Scientist: What stands out at this site on the HEPN domain-containing protein from Thermoprotei?

Colleague: An aspartate on a target helix, cradled by backbone hydrogen bonds from an antibody loop. All structures and outcomes here are model predictions, untested by experiment.

Scientist: The target sequence is MIREEALDWLEGALVDLNEAKEAFKRGSYHLAVFLSHQAVEKALKAYIIGFKRVRPPRSHDLLELLHVAGLELEVSDVELLTELSPYYVIARYPNAGLRKPWREIAEGTARRFLSIAEKVVHLVKQMFNHSS

The starting Fv, with heavy chain (HC) and light chain (LC) each numbered sequentially, is VH: EVQLVESGGGLVQPGGSLRLSCAASGFTYSNPSLTWVRQAPGKGLEWVSVIWGGGSTNYADSVKGRFTISRHNSKNTLFLQMNSLRAEDTAVYYCARVLGQGLFDVWGQGTTVTVSS VL: DIQMTQSPSSLSASVGDRVTITCRASQSIDDDLNWYQQKPGKAPKLLIFAAAKLNTGAPSRFSGSGSGTDFTLTISSLQPEDFATYYCQQTGSGGRATFGQGTKLEIK

Co-folded model of the target and the binder:
Amino acid sequence: MIREEALDWLEGALVDLNEAKEAFKRGSYHLAVFLSHQAVEKALKAYIIGFKRVRPPRSHDLLELLHVAGLELEVSDVELLTELSPYYVIARYPNAGLRKPWREIAEGTARRFLSIAEKVVHLVKQMFNHSS
Amino acid sequence: EVQLVESGGGLVQPGGSLRLSCAASGFTYSNPSLTWVRQAPGKGLEWVSVIWGGGSTNYADSVKGRFTISRHNSKNTLFLQMNSLRAEDTAVYYCARVLGQGLFDVWGQGTTVTVSS
Amino acid sequence: DIQMTQSPSSLSASVGDRVTITCRASQSIDDDLNWYQQKPGKAPKLLIFAAAKLNTGAPSRFSGSGSGTDFTLTISSLQPEDFATYYCQQTGSGGRATFGQGTKLEIK
């Protein structure tokens, strides 16, 4: 049985993914990457609630969430998620005033992150989508 | 382009009821997360209520039990039913879209509710 | 609920000044903090998200910094159009957002 909370996370992931695509189209690459990260985070939390039946960690760390979810991904996808995760994990460090150097995010970098977010979100959506 | 337009504000007596609407357009998906935020005259912003994409709702303690957030999926319309109104509910009421876990990136222009004898 | 305290409550400054507004959370919120600008009679506008990321279309003179409990909004060179009230907002534990009380910036 899929909980209403799990569907809240999944629907939020789909919204953030759509808005990441729109941000990318208008050249807002740091927003596109931020929303791509949020989409993956929400999709993994939805999966953890809906299929592992536990409360997800209160975490932005995609690798931690992936570990708890137990979702099988290709090595190259895990590598890209690892690259994506530090955009918020670095902000957890008490580095006074530290700005991330990726503030000037290249189009190709943003496209790669958007692509992995789309793949993960749709994989999780397929697992929820038992509609008959 | 996403747009939000509030309506339904007005003058109402204490203990009365009012229903606010927020017309949402420009979405390419069916279940946006939407929120109400209010601002009393000369005061700051106060979060009121949220409806999430899966249908879950939450409320600020100051309005819980009196206000009900809902939507019409087929009409992309957000509602706020306000019952047992008090003078302190006097405010401009904004609707906004929720991205991430609480990023309010698109706002309507607001509708004014005045609760006065 | 997480309380957000802004300082100062109001501020007067001249065009060209560097302006700093601070926001303190009652507990750690990592970088889950947004800044909004609201001009008189208008809806708030998103200025900065995730503590330090400038929203599309926001002027580059705006910057944000901080993490955990202490956050700062900086305007590097104040312009006449920057008079407004500024709000910080934490992104809600359990979907419950809270705002700072606001900082009114007036241009001398």

Each mutant is compared with the parent, the best design so far. What does LC D32W do?

Colleague: LC D32 hydrogen-bonds to target H60 and rests against it. The replacement is predicted to be strongly deleterious. No reliable pose emerges; probably the bulky indole cannot fit where a small polar group sits.

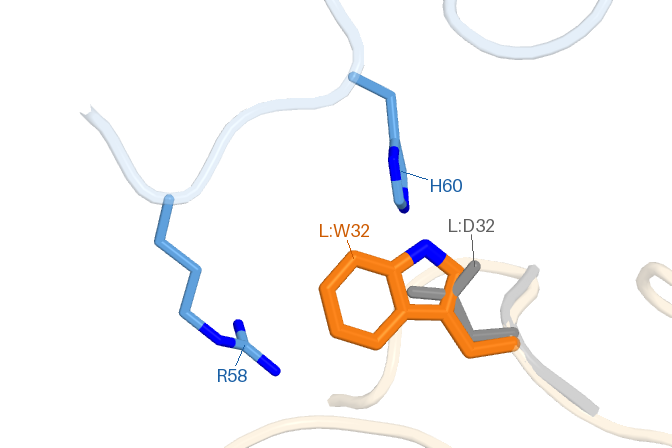
LC D32W overlaid on the parent's pose near target R58 and H60, with the old side chain gray, the new one orange and target residues blue. These views use one predicted model apiece and draw its polar contacts as dashes; the text follows the consensus of the predictions, so the two can differ.

Scientist: And HC L99F with LC L54Y?

Colleague: HC L99 lies against target E19 and L35, while LC L54 has no lasting contact. This mutant scores far below the parent. Its placement is uncertain, and either ring could be responsible.

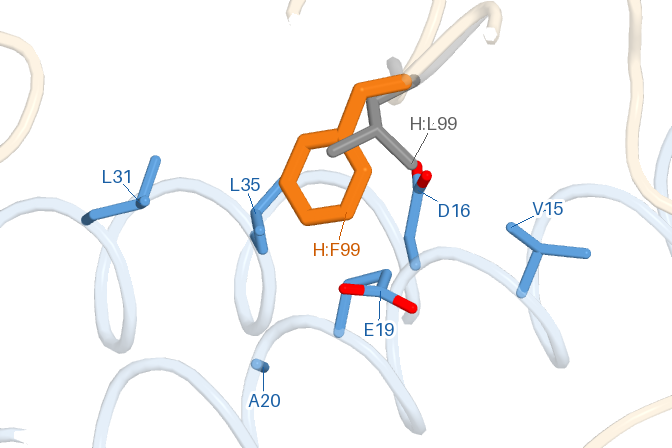
HC L99F overlaid on the parent's pose near target E19 and L35.

Scientist: What about LC K53I?

Colleague: LC K53 leans on target W102. The prediction is a large gain, making this the new parent. Isoleucine contacts target H30 and A91 as well as W102, so a branched hydrocarbon seems to suit this largely nonpolar patch better than a flexible, charged chain.

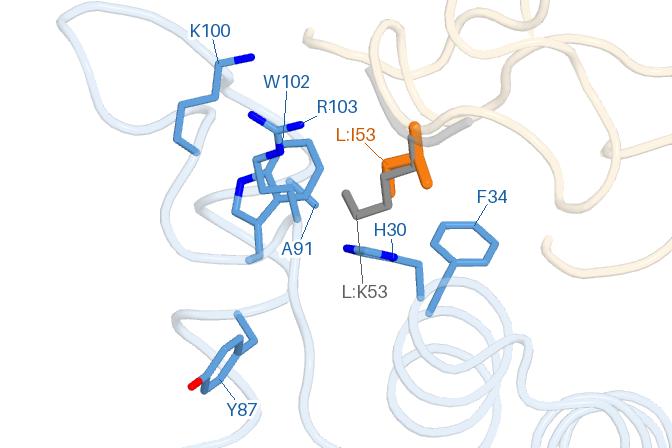
LC K53I beside target H30, A91 and W102.

Scientist: How does HC Y29R fare?

Colleague: HC Y29 covers target V15, N18 and E19 and hydrogen-bonds to E19. The mutant comes out far behind in the prediction, with no dependable pose. Arginine could in principle pair with E19, but the flat ring apparently matters more.

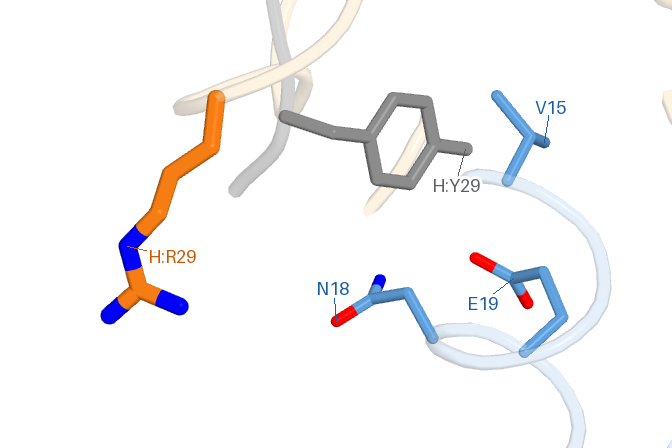
HC Y29R beside target V15, N18 and E19.

Scientist: And HC L99V?

Colleague: This shortens the side chain touching target E19 and L35, and is predicted to weaken binding greatly. Valine only grazes target V15, D16 and E19, and HC N31 loses its hydrogen bond to target E11. Leucine's reach toward L35 seems important.

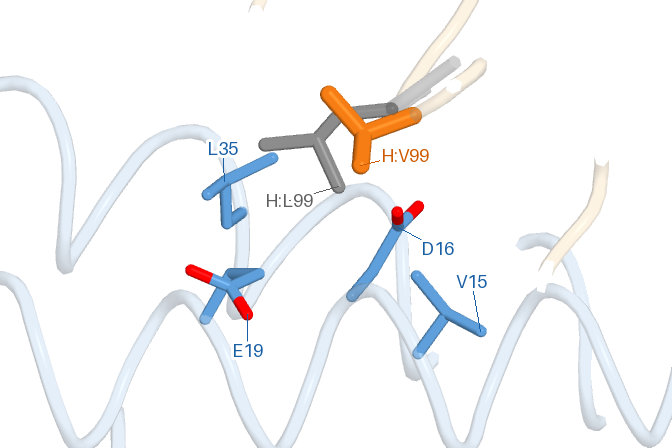
HC L99V beside target V15, D16, E19 and L35.

Scientist: What about HC W52L with LC D31N?

Colleague: HC W52 sits against target D8. LC D31 forms a salt bridge with target R92 and hydrogen-bonds to its backbone. The pair scores above the parent and is carried forward. Leucine still touches D8, while asparagine bonds to the backbone of target Y88 and contacts Y88 and R92. Elsewhere, HC S56 gains a hydrogen bond to target E4, HC Q101 meets target H60, and HC L103 meets target F34. The loops may settle more closely, but neither replacement can be credited alone.

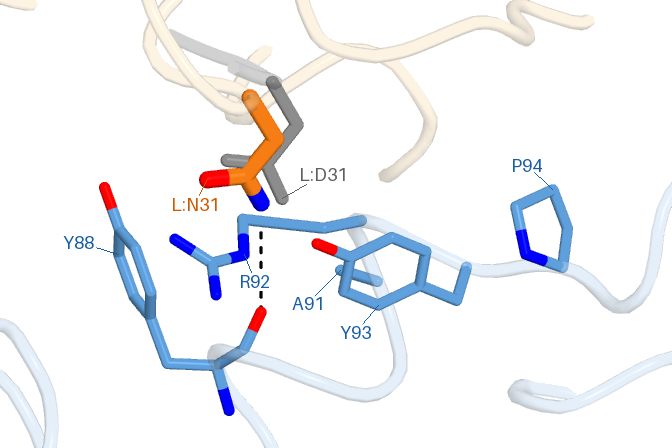
LC D31N beside target Y88 and R92.

Scientist: And HC L99Y with LC I53Y?

Colleague: In this parent, HC L99 touches target E19 and L35, and LC I53 touches target A91. The result is a large predicted loss, with no trustworthy pose. Crowding by either ring is plausible.

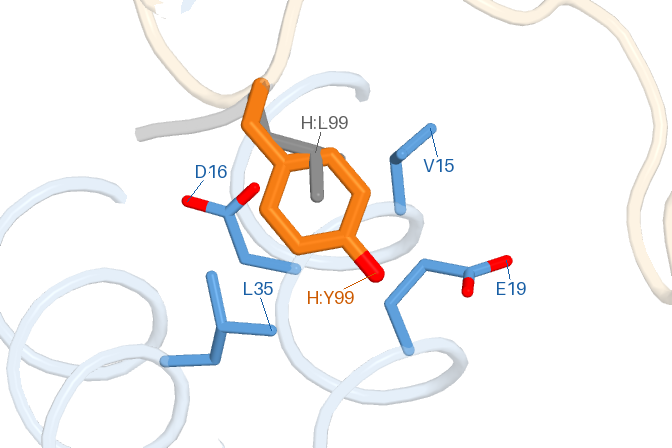
HC L99Y overlaid on the parent's pose near target E19 and L35.

Scientist: What happens with HC T28V and HC L103Y?

Colleague: HC T28 hydrogen-bonds to target N18, and HC L103 rests on target F34. Together the replacements are predicted to be deleterious. Valine, lacking a hydroxyl, just brushes N18, and tyrosine only skims target L31, F34 and L35. HC Y29 also loses target E19, and HC S56 its bond to target E4. Either change might unsettle the heavy chain.

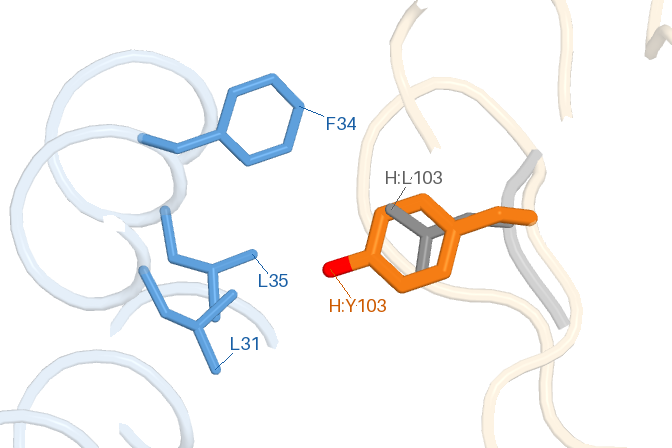
HC L103Y beside target L31, F34 and L35.

Scientist: What about LC G94Y?

Colleague: LC G94 makes no persistent target contact. The mutant comes out ahead in the prediction and becomes the parent. Tyrosine lies against target W9 and K42 and hydrogen-bonds to the backbone of target D8. Filling that space apparently outweighs losing the contacts of HC Q101 with target H60 and HC L103 with target F34.

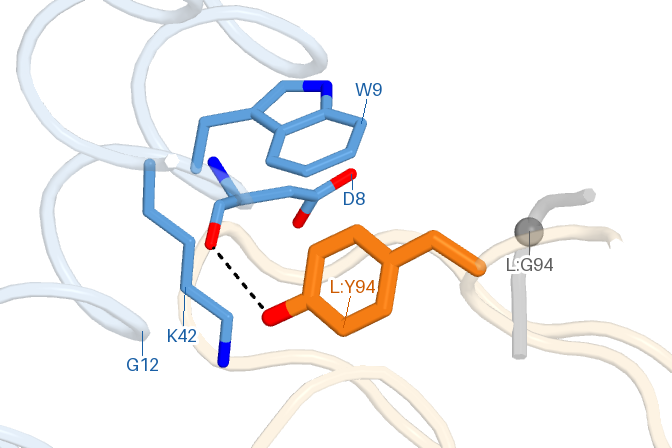
LC G94Y near target D8, W9 and K42, with the old binder overlaid on the new pose.

Scientist: And HC G54S with LC I53F?

Colleague: The backbone of HC G54 bonds to target D8, and LC I53 nestles against target H30, A91 and W102. This mutant scores far below the parent. Serine bonds to D8 and touches target E11, but HC G55 loses its bond to D8 and HC N31 lets go of E11. Phenylalanine keeps only W102. LC Y94 newly reaches target E5, yet both altered patches seem to fit less well, so the blame cannot be divided.

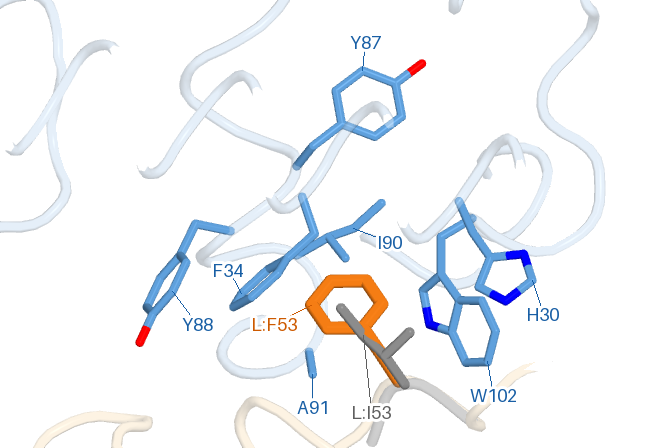
LC I53F beside target H30, A91 and W102.

Scientist: How about LC F49L with LC L54E?

Colleague: LC F49 covers target H30, L31 and F34, and the backbone of LC L54 now bonds to H30. The pair is predicted to be neutral, so the parent stays. Leucine keeps L31 and F34, while glutamate retains the backbone bond and adds salt bridges to target K100 and R103. Among other shifts, LC D30 pairs with target R92 and HC Y29 loses target E19. Gains and losses may cancel.

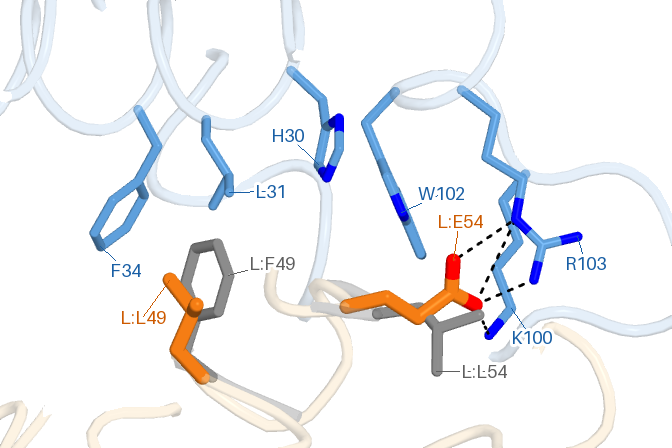
LC L54E and LC F49L near target H30, L31, F34, K100 and R103.

Scientist: And LC T56R?

Colleague: LC T56 hydrogen-bonds to target S28 and H30. The mutant scores level with the parent and is not kept. Arginine holds S28 and swaps H30 for the backbone of target R26, whose nearby positive charge may offset any benefit.

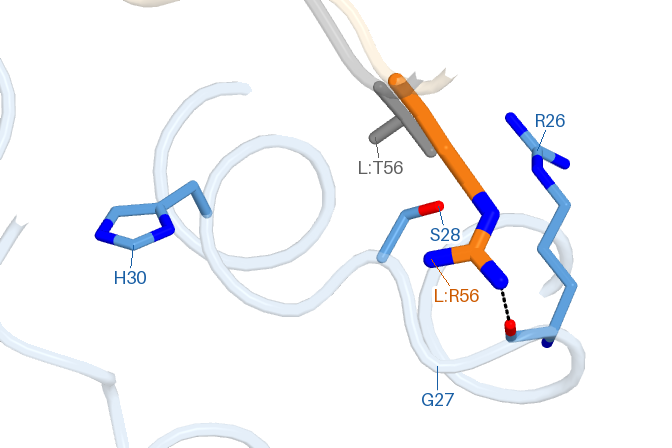
LC T56R beside target R26, S28 and H30.

Scientist: What does HC Y29R do in this parent?

Colleague: The tyrosine still spans target V15, N18 and E19. Replacing it gives a predicted loss, though a smaller one than before. Arginine finds no stable contact, again suggesting that opposite charge cannot substitute for the ring's packing.

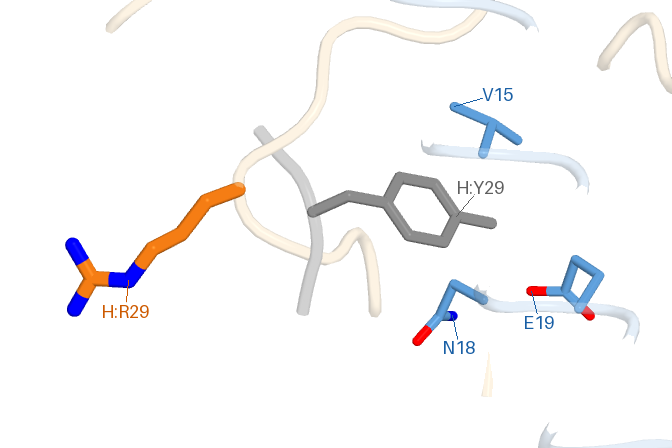
HC Y29R near target V15, N18 and E19.

Scientist: And HC G55E?

Colleague: HC G55 bonds to target D8 through its backbone. The replacement is predicted to be neutral and is left behind. Glutamate keeps that bond, presumably because it needs no particular side chain.

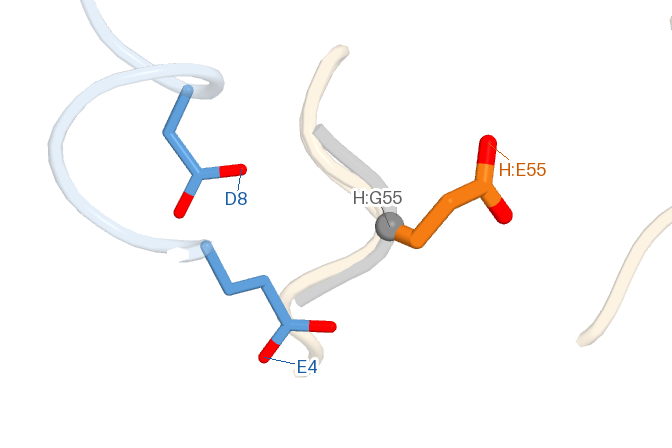
HC G55E beside target E4 and D8.

Scientist: What about HC G55A?

Colleague: This puts a methyl group on the same D8-bonding glycine. It comes out even in the prediction, leaving the parent unchanged. The backbone bond survives, and losing the bond from HC S56 to target E4 seems to cost little.

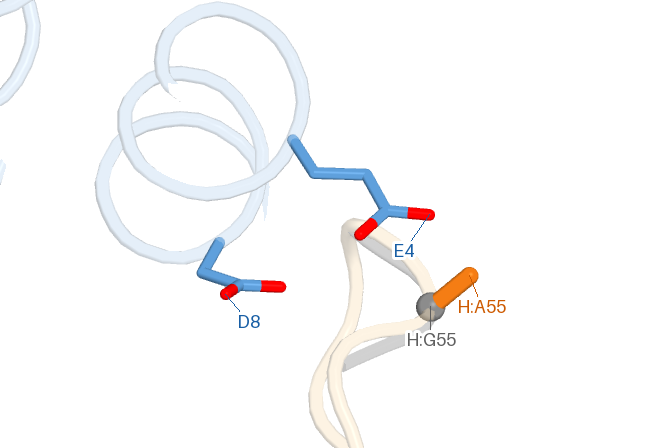
HC G55A beside target E4 and D8.

Scientist: And HC G55S with LC Y94R?

Colleague: Alongside that glycine's bond to target D8, this alters LC Y94, which holds target W9, K42 and the D8 backbone. The pair is predicted to weaken binding. Serine keeps the backbone bond, though HC S56 loses target E4. Arginine forms salt bridges with target E5 and D8 but abandons W9 and K42. Since HC position 55 tolerates other residues, losing the ring is the likelier cause, though it is not isolated.

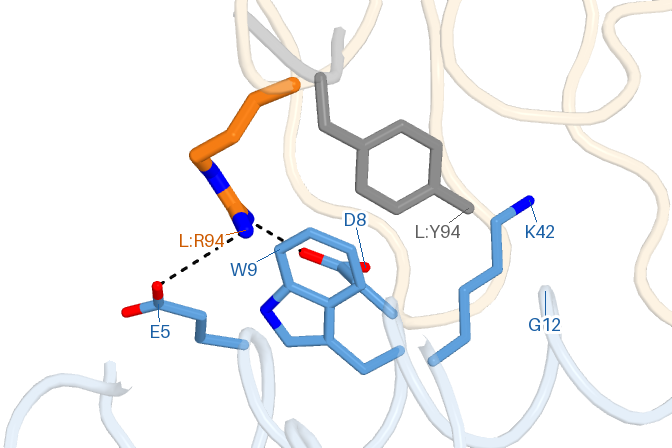
LC Y94R near target E5, D8, W9 and K42.

Scientist: What about HC N31M with LC F49W?

Colleague: HC N31 hydrogen-bonds to target E11, and LC F49 lies on target H30, L31 and F34. The mutant scores below the parent. Methionine touches E11 without the hydrogen bond. Tryptophan keeps the same partners, but LC A50 loses F34. Either the missing bond or the extra bulk could explain it.

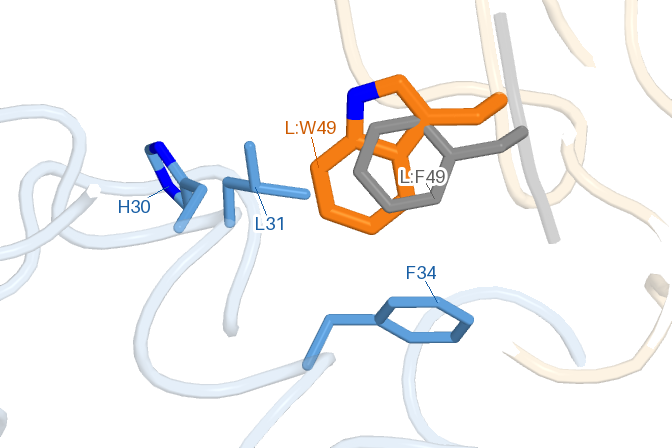
LC F49W beside target H30, L31 and F34.

Scientist: Which design is best overall?

Colleague: The one carrying HC W52L with LC D31N, K53I and G94Y. It scores far above the start, with a confidently predicted interface.

Its sequence is VH: EVQLVESGGGLVQPGGSLRLSCAASGFTYSNPSLTWVRQAPGKGLEWVSVILGGGSTNYADSVKGRFTISRHNSKNTLFLQMNSLRAEDTAVYYCARVLGQGLFDVWGQGTTVTVSS VL: DIQMTQSPSSLSASVGDRVTITCRASQSIDNDLNWYQQKPGKAPKLLIFAAAILNTGAPSRFSGSGSGTDFTLTISSLQPEDFATYYCQQTGSYGRATFGQGTKLEIK

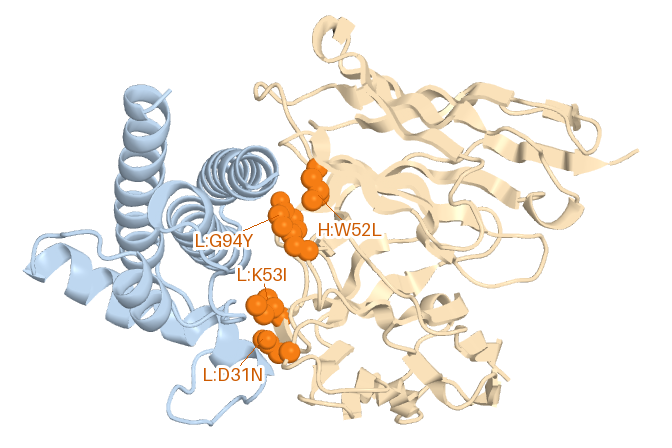
The final complex, with the target pale blue, the binder pale orange and side chains that differ from the start as orange spheres.

Scientist: So what does this target want from a binder?

Colleague: The predictions favor well-fitted packing: isoleucine at LC 53 against target H30, A91 and W102, tyrosine at LC 94 against target W9 and K42, tyrosine at HC 29 across target V15, N18 and E19, and leucine at HC 99 reaching target L35. They also favor leucine at HC 52 and asparagine at LC 31, as a pair.

Polar anchors complete the modelled interface: the backbone of HC 54 to 56 on target D8, HC R97 on target E19, HC G100 on target D16 and K42, and LC D32 on target H60. HC 55 and LC 56 tolerate the single replacements tried.

The predictions argue against tryptophan at LC 32, shortening HC 99, and trading either tyrosine for arginine. Rings at HC 99 or LC 53 also look risky, though they appear only in paired replacements. No mutant in which a replacement adds a salt bridge comes out ahead.